Researcher: The target is a pyridoxamine 5'-phosphate oxidase N-terminal domain-containing protein from the Terrabacteria group. Its site is mostly helical, with a short strand and loops.

Target sequence: MSQNAETLKGRFGKARVARLATTSASGIPHLVPVVFALQDDVVVIAVDQKPKSTTDLKRIRNIRANSRVSLLADEYDDADWSRLWWVRADGSARVVTEGAQREEALAWLCAKYNQYRKARPDGPVIWIDITAVSGWSYTS

Starting nanobody, numbered sequentially along the chain: QLQLVESGGGLVQAGGSLRLSCTASGSTNLMGWFRQGPGKEREFVAYIIVDDGITYYADSVKGRFTISRDNAKNTLYLQMNSLKSEDTAVYYCAAITVEPTARMVWGKGTRVTVSS

Modeller: All structures and outcomes here are computed, not measured. Each step alters the best binder so far, the reference.

Researcher: Binder Ile49 and Tyr56 contact target Arg117, Tyr56 also Arg120, and Met104 meets target Gln39, Glu104 and Trp108. Suppose someone swaps in p.Ile49Trp/p.Tyr56Ser/p.Met104Asn. Is that a predicted upgrade?

Modeller: No, a large downgrade. No reliable binding arrangement emerges, and no single substitution can be blamed.

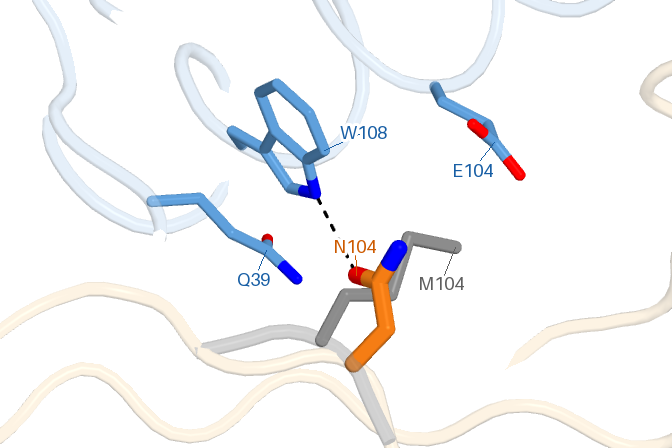
Binder p.Met104Asn, old side chain gray and new orange, with target Gln39, Glu104 and Trp108 in blue. Each close-up shows one of several predicted models, with close polar atoms joined by dashes; some don't hold up in repeat predictions, and the text doesn't count them.

Researcher: Binder Ala102 grazes target Leu38 and Gln39. Does p.Ala102Ser improve predicted binding?

Modeller: No, it's roughly neutral, so the reference stays. Serine touches just as lightly, suggesting its hydroxyl adds little.

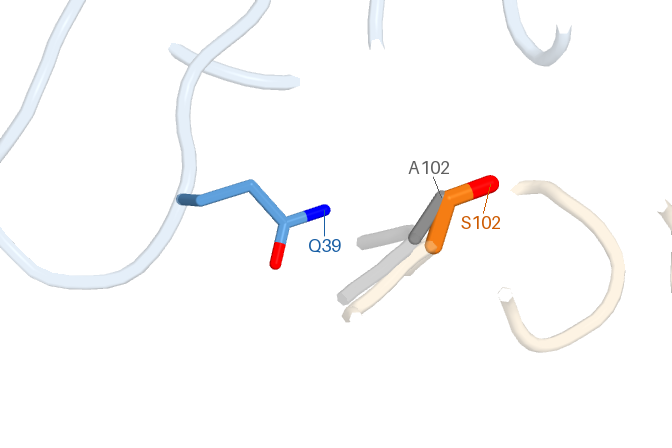
Binder p.Ala102Ser beside target Gln39.

Researcher: Binder Ile49 rests on target Arg117, while Thr101 brushes target Gly10 and Leu38. True or false: p.Ile49Gly/p.Thr101Arg boosts predicted affinity.

Modeller: True, it goes up, and this becomes the reference. Arg101 forms a salt bridge with target Glu6 and leans on Leu38, despite the positive Lys9 nearby. Gly49 nearly lets go of target Arg117, while binder Leu30 gains target Cys110, Ala111 and Arg117. Either substitution could be responsible.

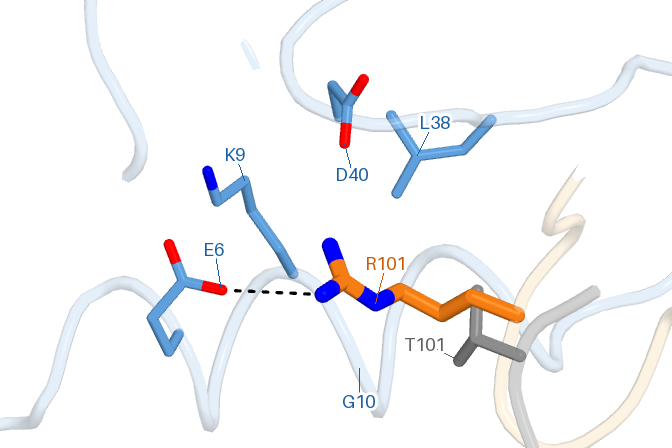
Binder p.Thr101Arg near target Glu6, Lys9 and Leu38.

Researcher: How would p.Arg101Tyr, removing that bridge to target Glu6, change the modelled interaction?

Modeller: It would strengthen it, so tyrosine is kept. It hydrogen-bonds to target Glu6 and lies against Gly10 and Leu38, perhaps adding packing while avoiding repulsion from Lys9.

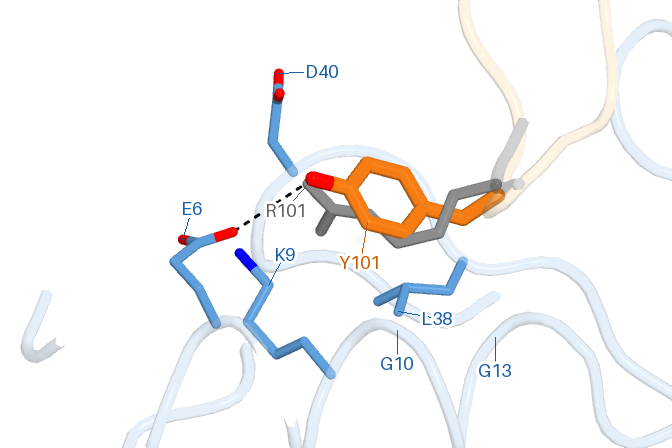
Binder p.Arg101Tyr near target Glu6, Lys9, Gly10 and Leu38.

Researcher: Binder Tyr101 holds those contacts, Gly49 skims target Arg117, and Ala102 touches target Trp108 and bonds backbone to backbone with Leu38. Would swapping in p.Gly49Phe/p.Tyr101Thr/p.Ala102Leu be a predicted upgrade?

Modeller: No, more of a wash, and the reference stands. The binder shifts: Phe49 meets target Cys110 and Arg117, and Leu102 meets target Gln39 and Trp108. Binder Thr101 hardly engages and Leu30 loses its recent contacts, so gains and losses may cancel.

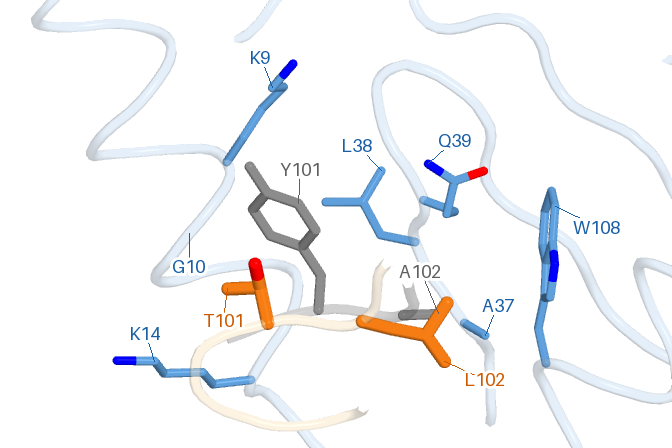
Binder p.Tyr101Thr/p.Ala102Leu near target Gly10, Lys14, Gln39 and Trp108.

Researcher: Binder Val98 sits against target Ala111 and Lys112. Does p.Val98Phe improve computed binding?

Modeller: No, it makes it worse. Phenylalanine keeps both partners, but binder Tyr47 and Pro100 lose hydrogen bonds to the target backbone at Tyr116 and Lys14. The larger ring may nudge the binder out of position.

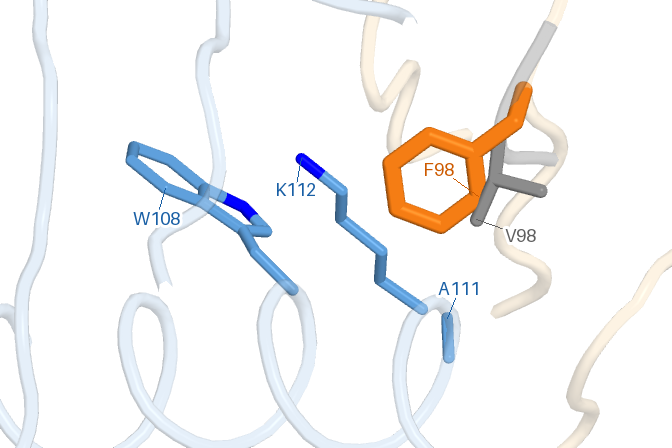
Binder p.Val98Phe beside target Ala111 and Lys112.

Researcher: Binder Tyr56 lies against target Arg120. True or false: p.Tyr56Glu raises expected affinity.

Modeller: False; it drops sharply. Glutamate still touches target Arg120 but forms no salt bridge, and the same two hydrogen bonds disappear. A broad ring probably suits this arginine better than a negative charge does.

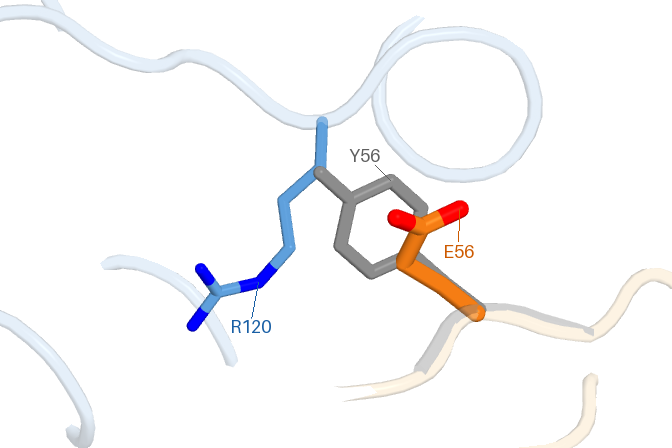
Binder p.Tyr56Glu beside target Arg120.

Researcher: Binder Val98 contacts target Ala111 and Lys112, and Pro100 rests on target Lys14, their backbones hydrogen-bonded. How would p.Val98Gln/p.Pro100Ser change the predicted interaction?

Modeller: It would weaken it. Ser100 preserves proline's contacts and adds target Gly10, but Gln98 loses target Ala111. Reduced nonpolar packing or a floppier loop could explain it.

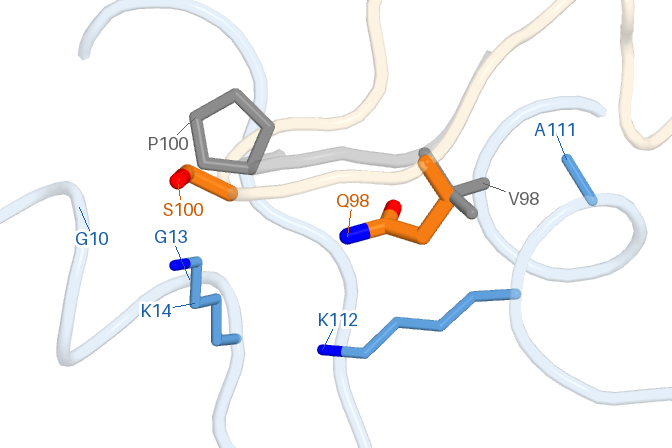
Binder p.Val98Gln/p.Pro100Ser near target Gly10, Lys14, Ala111 and Lys112.

Researcher: Binder Tyr47 touches target Cys110, Arg117 and Arg120, and hydrogen-bonds to the backbone of Tyr116 and Arg117. Suppose p.Tyr47Arg goes in. Is that an upgrade?

Modeller: No, a large predicted downgrade. Of those contacts, arginine keeps only target Cys110, and its charge lands near Arg120. Repulsion and lost hydrogen bonds probably both contribute.

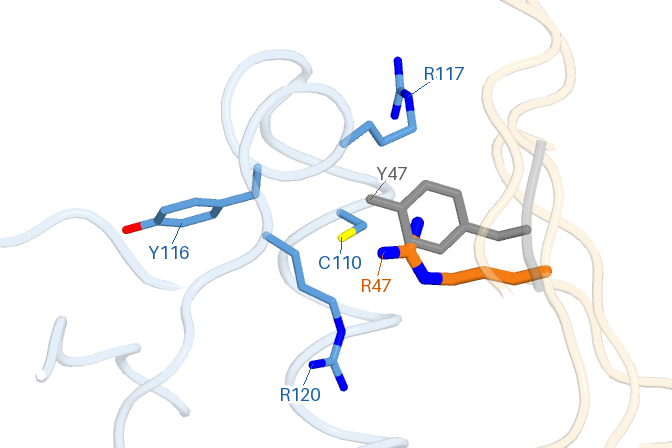
Binder p.Tyr47Arg among target Cys110, Tyr116, Arg117 and Arg120.

Researcher: Binder Ile96 touches target Ala111, and Ala102 meets target Leu38 and Trp108. Does p.Ile96Glu/p.Ala102Tyr improve modelled binding?

Modeller: No, it makes it far worse, with no dependable placement of the binder. Charge on a nonpolar patch or crowding by tyrosine might be responsible, but there are no contacts to judge by.

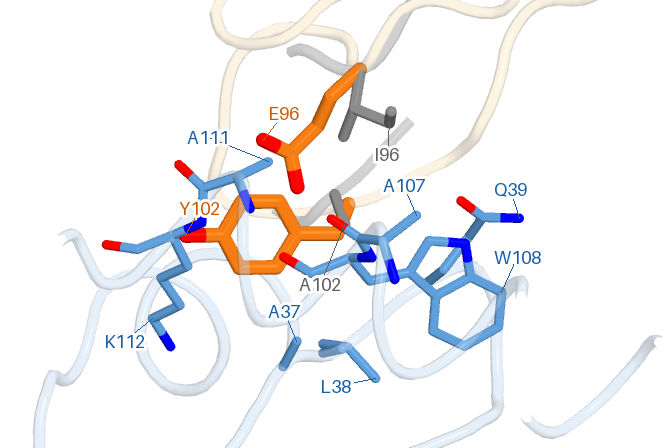
Binder p.Ile96Glu/p.Ala102Tyr, overlaid on the earlier design's pose, near target Leu38, Trp108 and Ala111.

Researcher: Binder Ala102 still has its backbone bond to target Leu38 and its contact with Trp108. True or false: p.Ala102Leu alone boosts predicted affinity.

Modeller: True, it rises, giving a new reference. Leucine gives up the backbone bond but fits against target Gln39 and Trp108, plausibly burying more nonpolar surface. Binder Asp52 also reaches target Arg117. Leucine's earlier companion substitutions apparently mask its benefit.

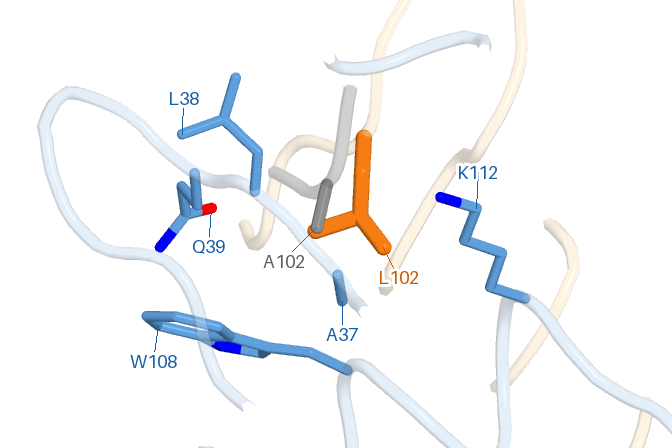
Binder p.Ala102Leu beside target Leu38, Gln39 and Trp108.

Researcher: Binder Tyr101 now lies on target Gly10 and Lys14, while Met104 touches target Trp108 and bonds through its backbone to Gln39. How would p.Tyr101Thr/p.Met104Phe change the computed interaction?

Modeller: It would weaken it. Phe104 retains methionine's contacts, while Thr101 keeps only target Gly10. Threonine may be too short, though phenylalanine could share the blame.

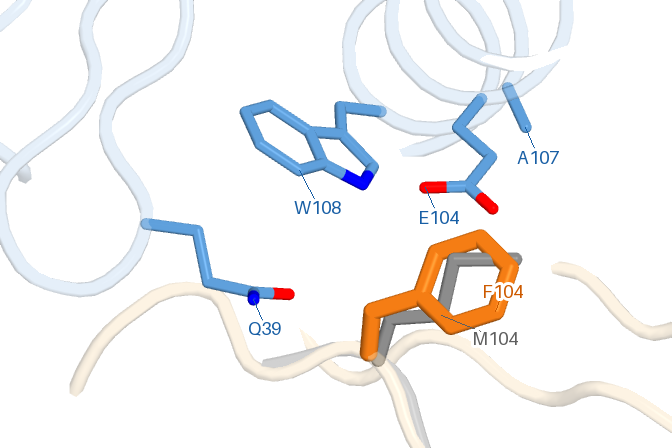
Binder p.Met104Phe beside target Gln39 and Trp108.

Researcher: Binder Val98 remains against target Ala111 and Lys112. Would swapping in p.Val98Asp be an upgrade?

Modeller: No, a large predicted downgrade. Aspartate makes no lasting contact, even with the target lysine. As with glutamine, a polar group seems a poor replacement for compact nonpolar packing.

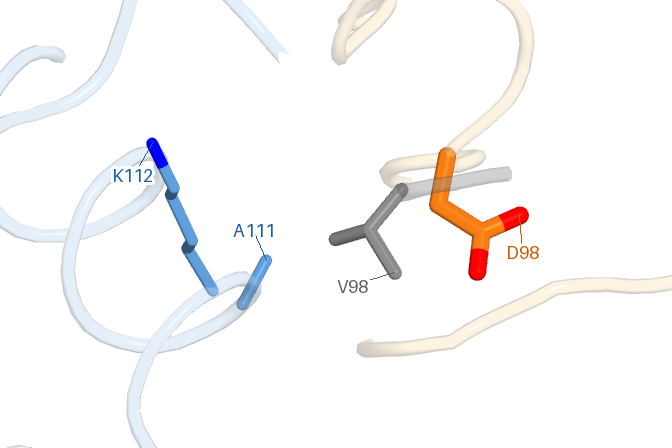
Binder p.Val98Asp beside target Ala111 and Lys112.

Researcher: Binder Val50 has no stable target contact, Ile96 touches target Ala107, Trp108 and Ala111, and Tyr101 touches target Gly10 and Lys14. Does p.Val50Thr/p.Ile96Val/p.Tyr101Arg improve predicted binding?

Modeller: Yes, and all three enter the reference. Thr50 stays unengaged, Val96 keeps both target alanines, and Arg101 touches target Gly10 and grips Glu6 by a salt bridge and a bond to its backbone. Binder Met104 gains target Glu104 and Ala107. Since tyrosine beats arginine in the earlier step, either the surroundings change that preference or the other substitutions supply the gain.

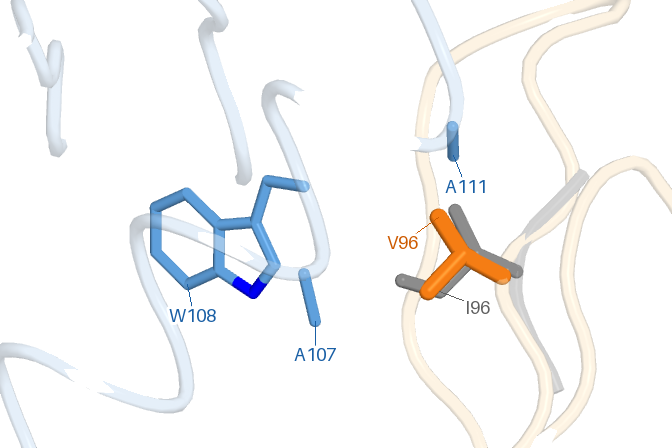
Binder p.Ile96Val beside target Ala107, Trp108 and Ala111.

Researcher: Binder Ile54 leans on target Arg117 and Lys118. True or false: p.Ile54Val boosts expected affinity.

Modeller: False; it stays about level, and isoleucine remains. Valine keeps target Arg117 but loses Lys118, suggesting that contact matters little.

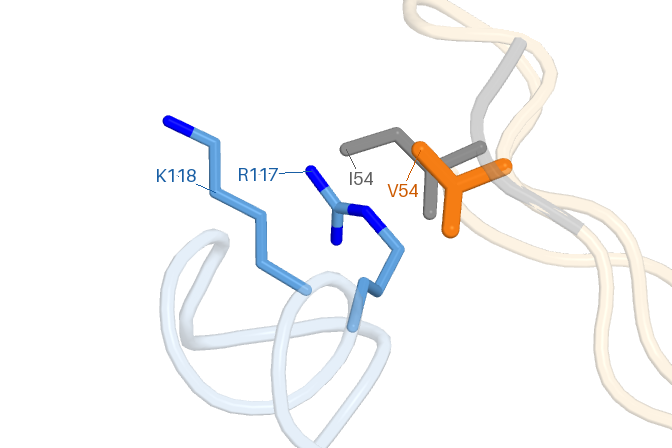
Binder p.Ile54Val beside target Arg117 and Lys118.

Researcher: Binder Tyr47 touches target Cys110 and Arg120, Asp52 salt-bridges target Arg117, and Val98 meets target Ala111 and Lys112. How would p.Tyr47Ile/p.Asp52Asn/p.Val98Lys change the modelled interaction?

Modeller: It would weaken it greatly, leaving no trustworthy pose. Losing a ring, losing a salt bridge and placing positive charge near target Lys112 could each hurt.

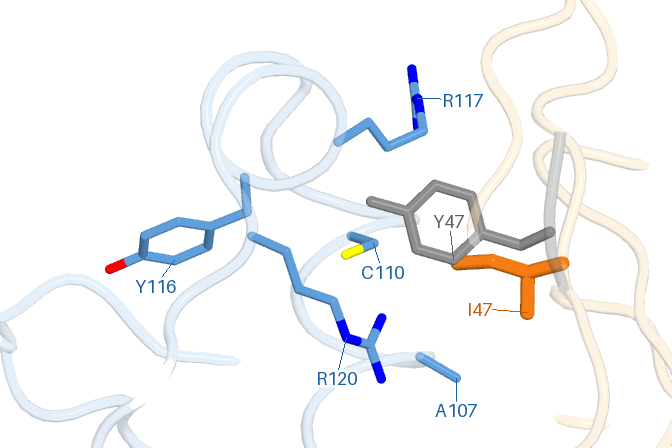
Binder p.Tyr47Ile near target Cys110, Arg117 and Arg120.

Researcher: Which design is best overall?

Modeller: The one carrying p.Ile49Gly/p.Val50Thr/p.Ile96Val/p.Thr101Arg/p.Ala102Leu. It is predicted to bind far better than the start, with a confidently modelled interface.

Final sequence: QLQLVESGGGLVQAGGSLRLSCTASGSTNLMGWFRQGPGKEREFVAYIGTDDGITYYADSVKGRFTISRDNAKNTLYLQMNSLKSEDTAVYYCAAVTVEPRLRMVWGKGTRVTVSS

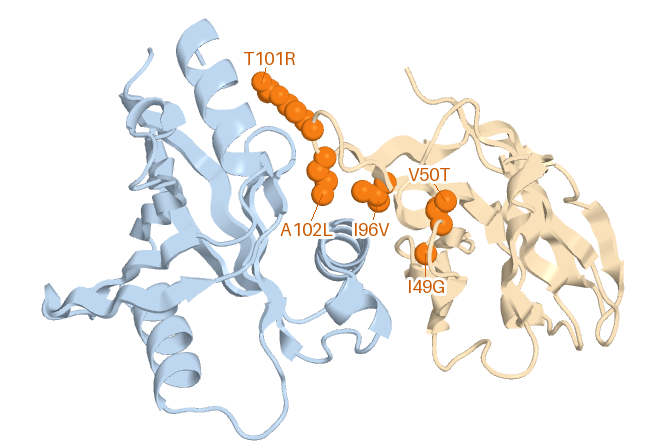
The final complex, target pale blue and binder pale orange, with side chains that differ from the start as orange spheres.

Researcher: What does this target want from a binder?

Modeller: The predictions favor nonpolar side chains against the target helix bearing Ala107, Trp108 and Ala111: binder Leu30, Val96, Val98, Leu102 and Met104. Around target Arg117 and Arg120, they favor binder tyrosines at 47 and 56, with Asp52 supplying a salt bridge and either isoleucine or valine at 54. Binder position 101 seems to need reach toward target Glu6 and Gly10, from arginine or tyrosine. Binder Gly49, Thr50 and Val96 arrive only in combinations, so their individual worth is uncertain.

The predictions disfavor bulk or charge at binder position 98, arginine at 47 and glutamate at 56. A nearby opposite charge on the target is not reason enough to give up good packing.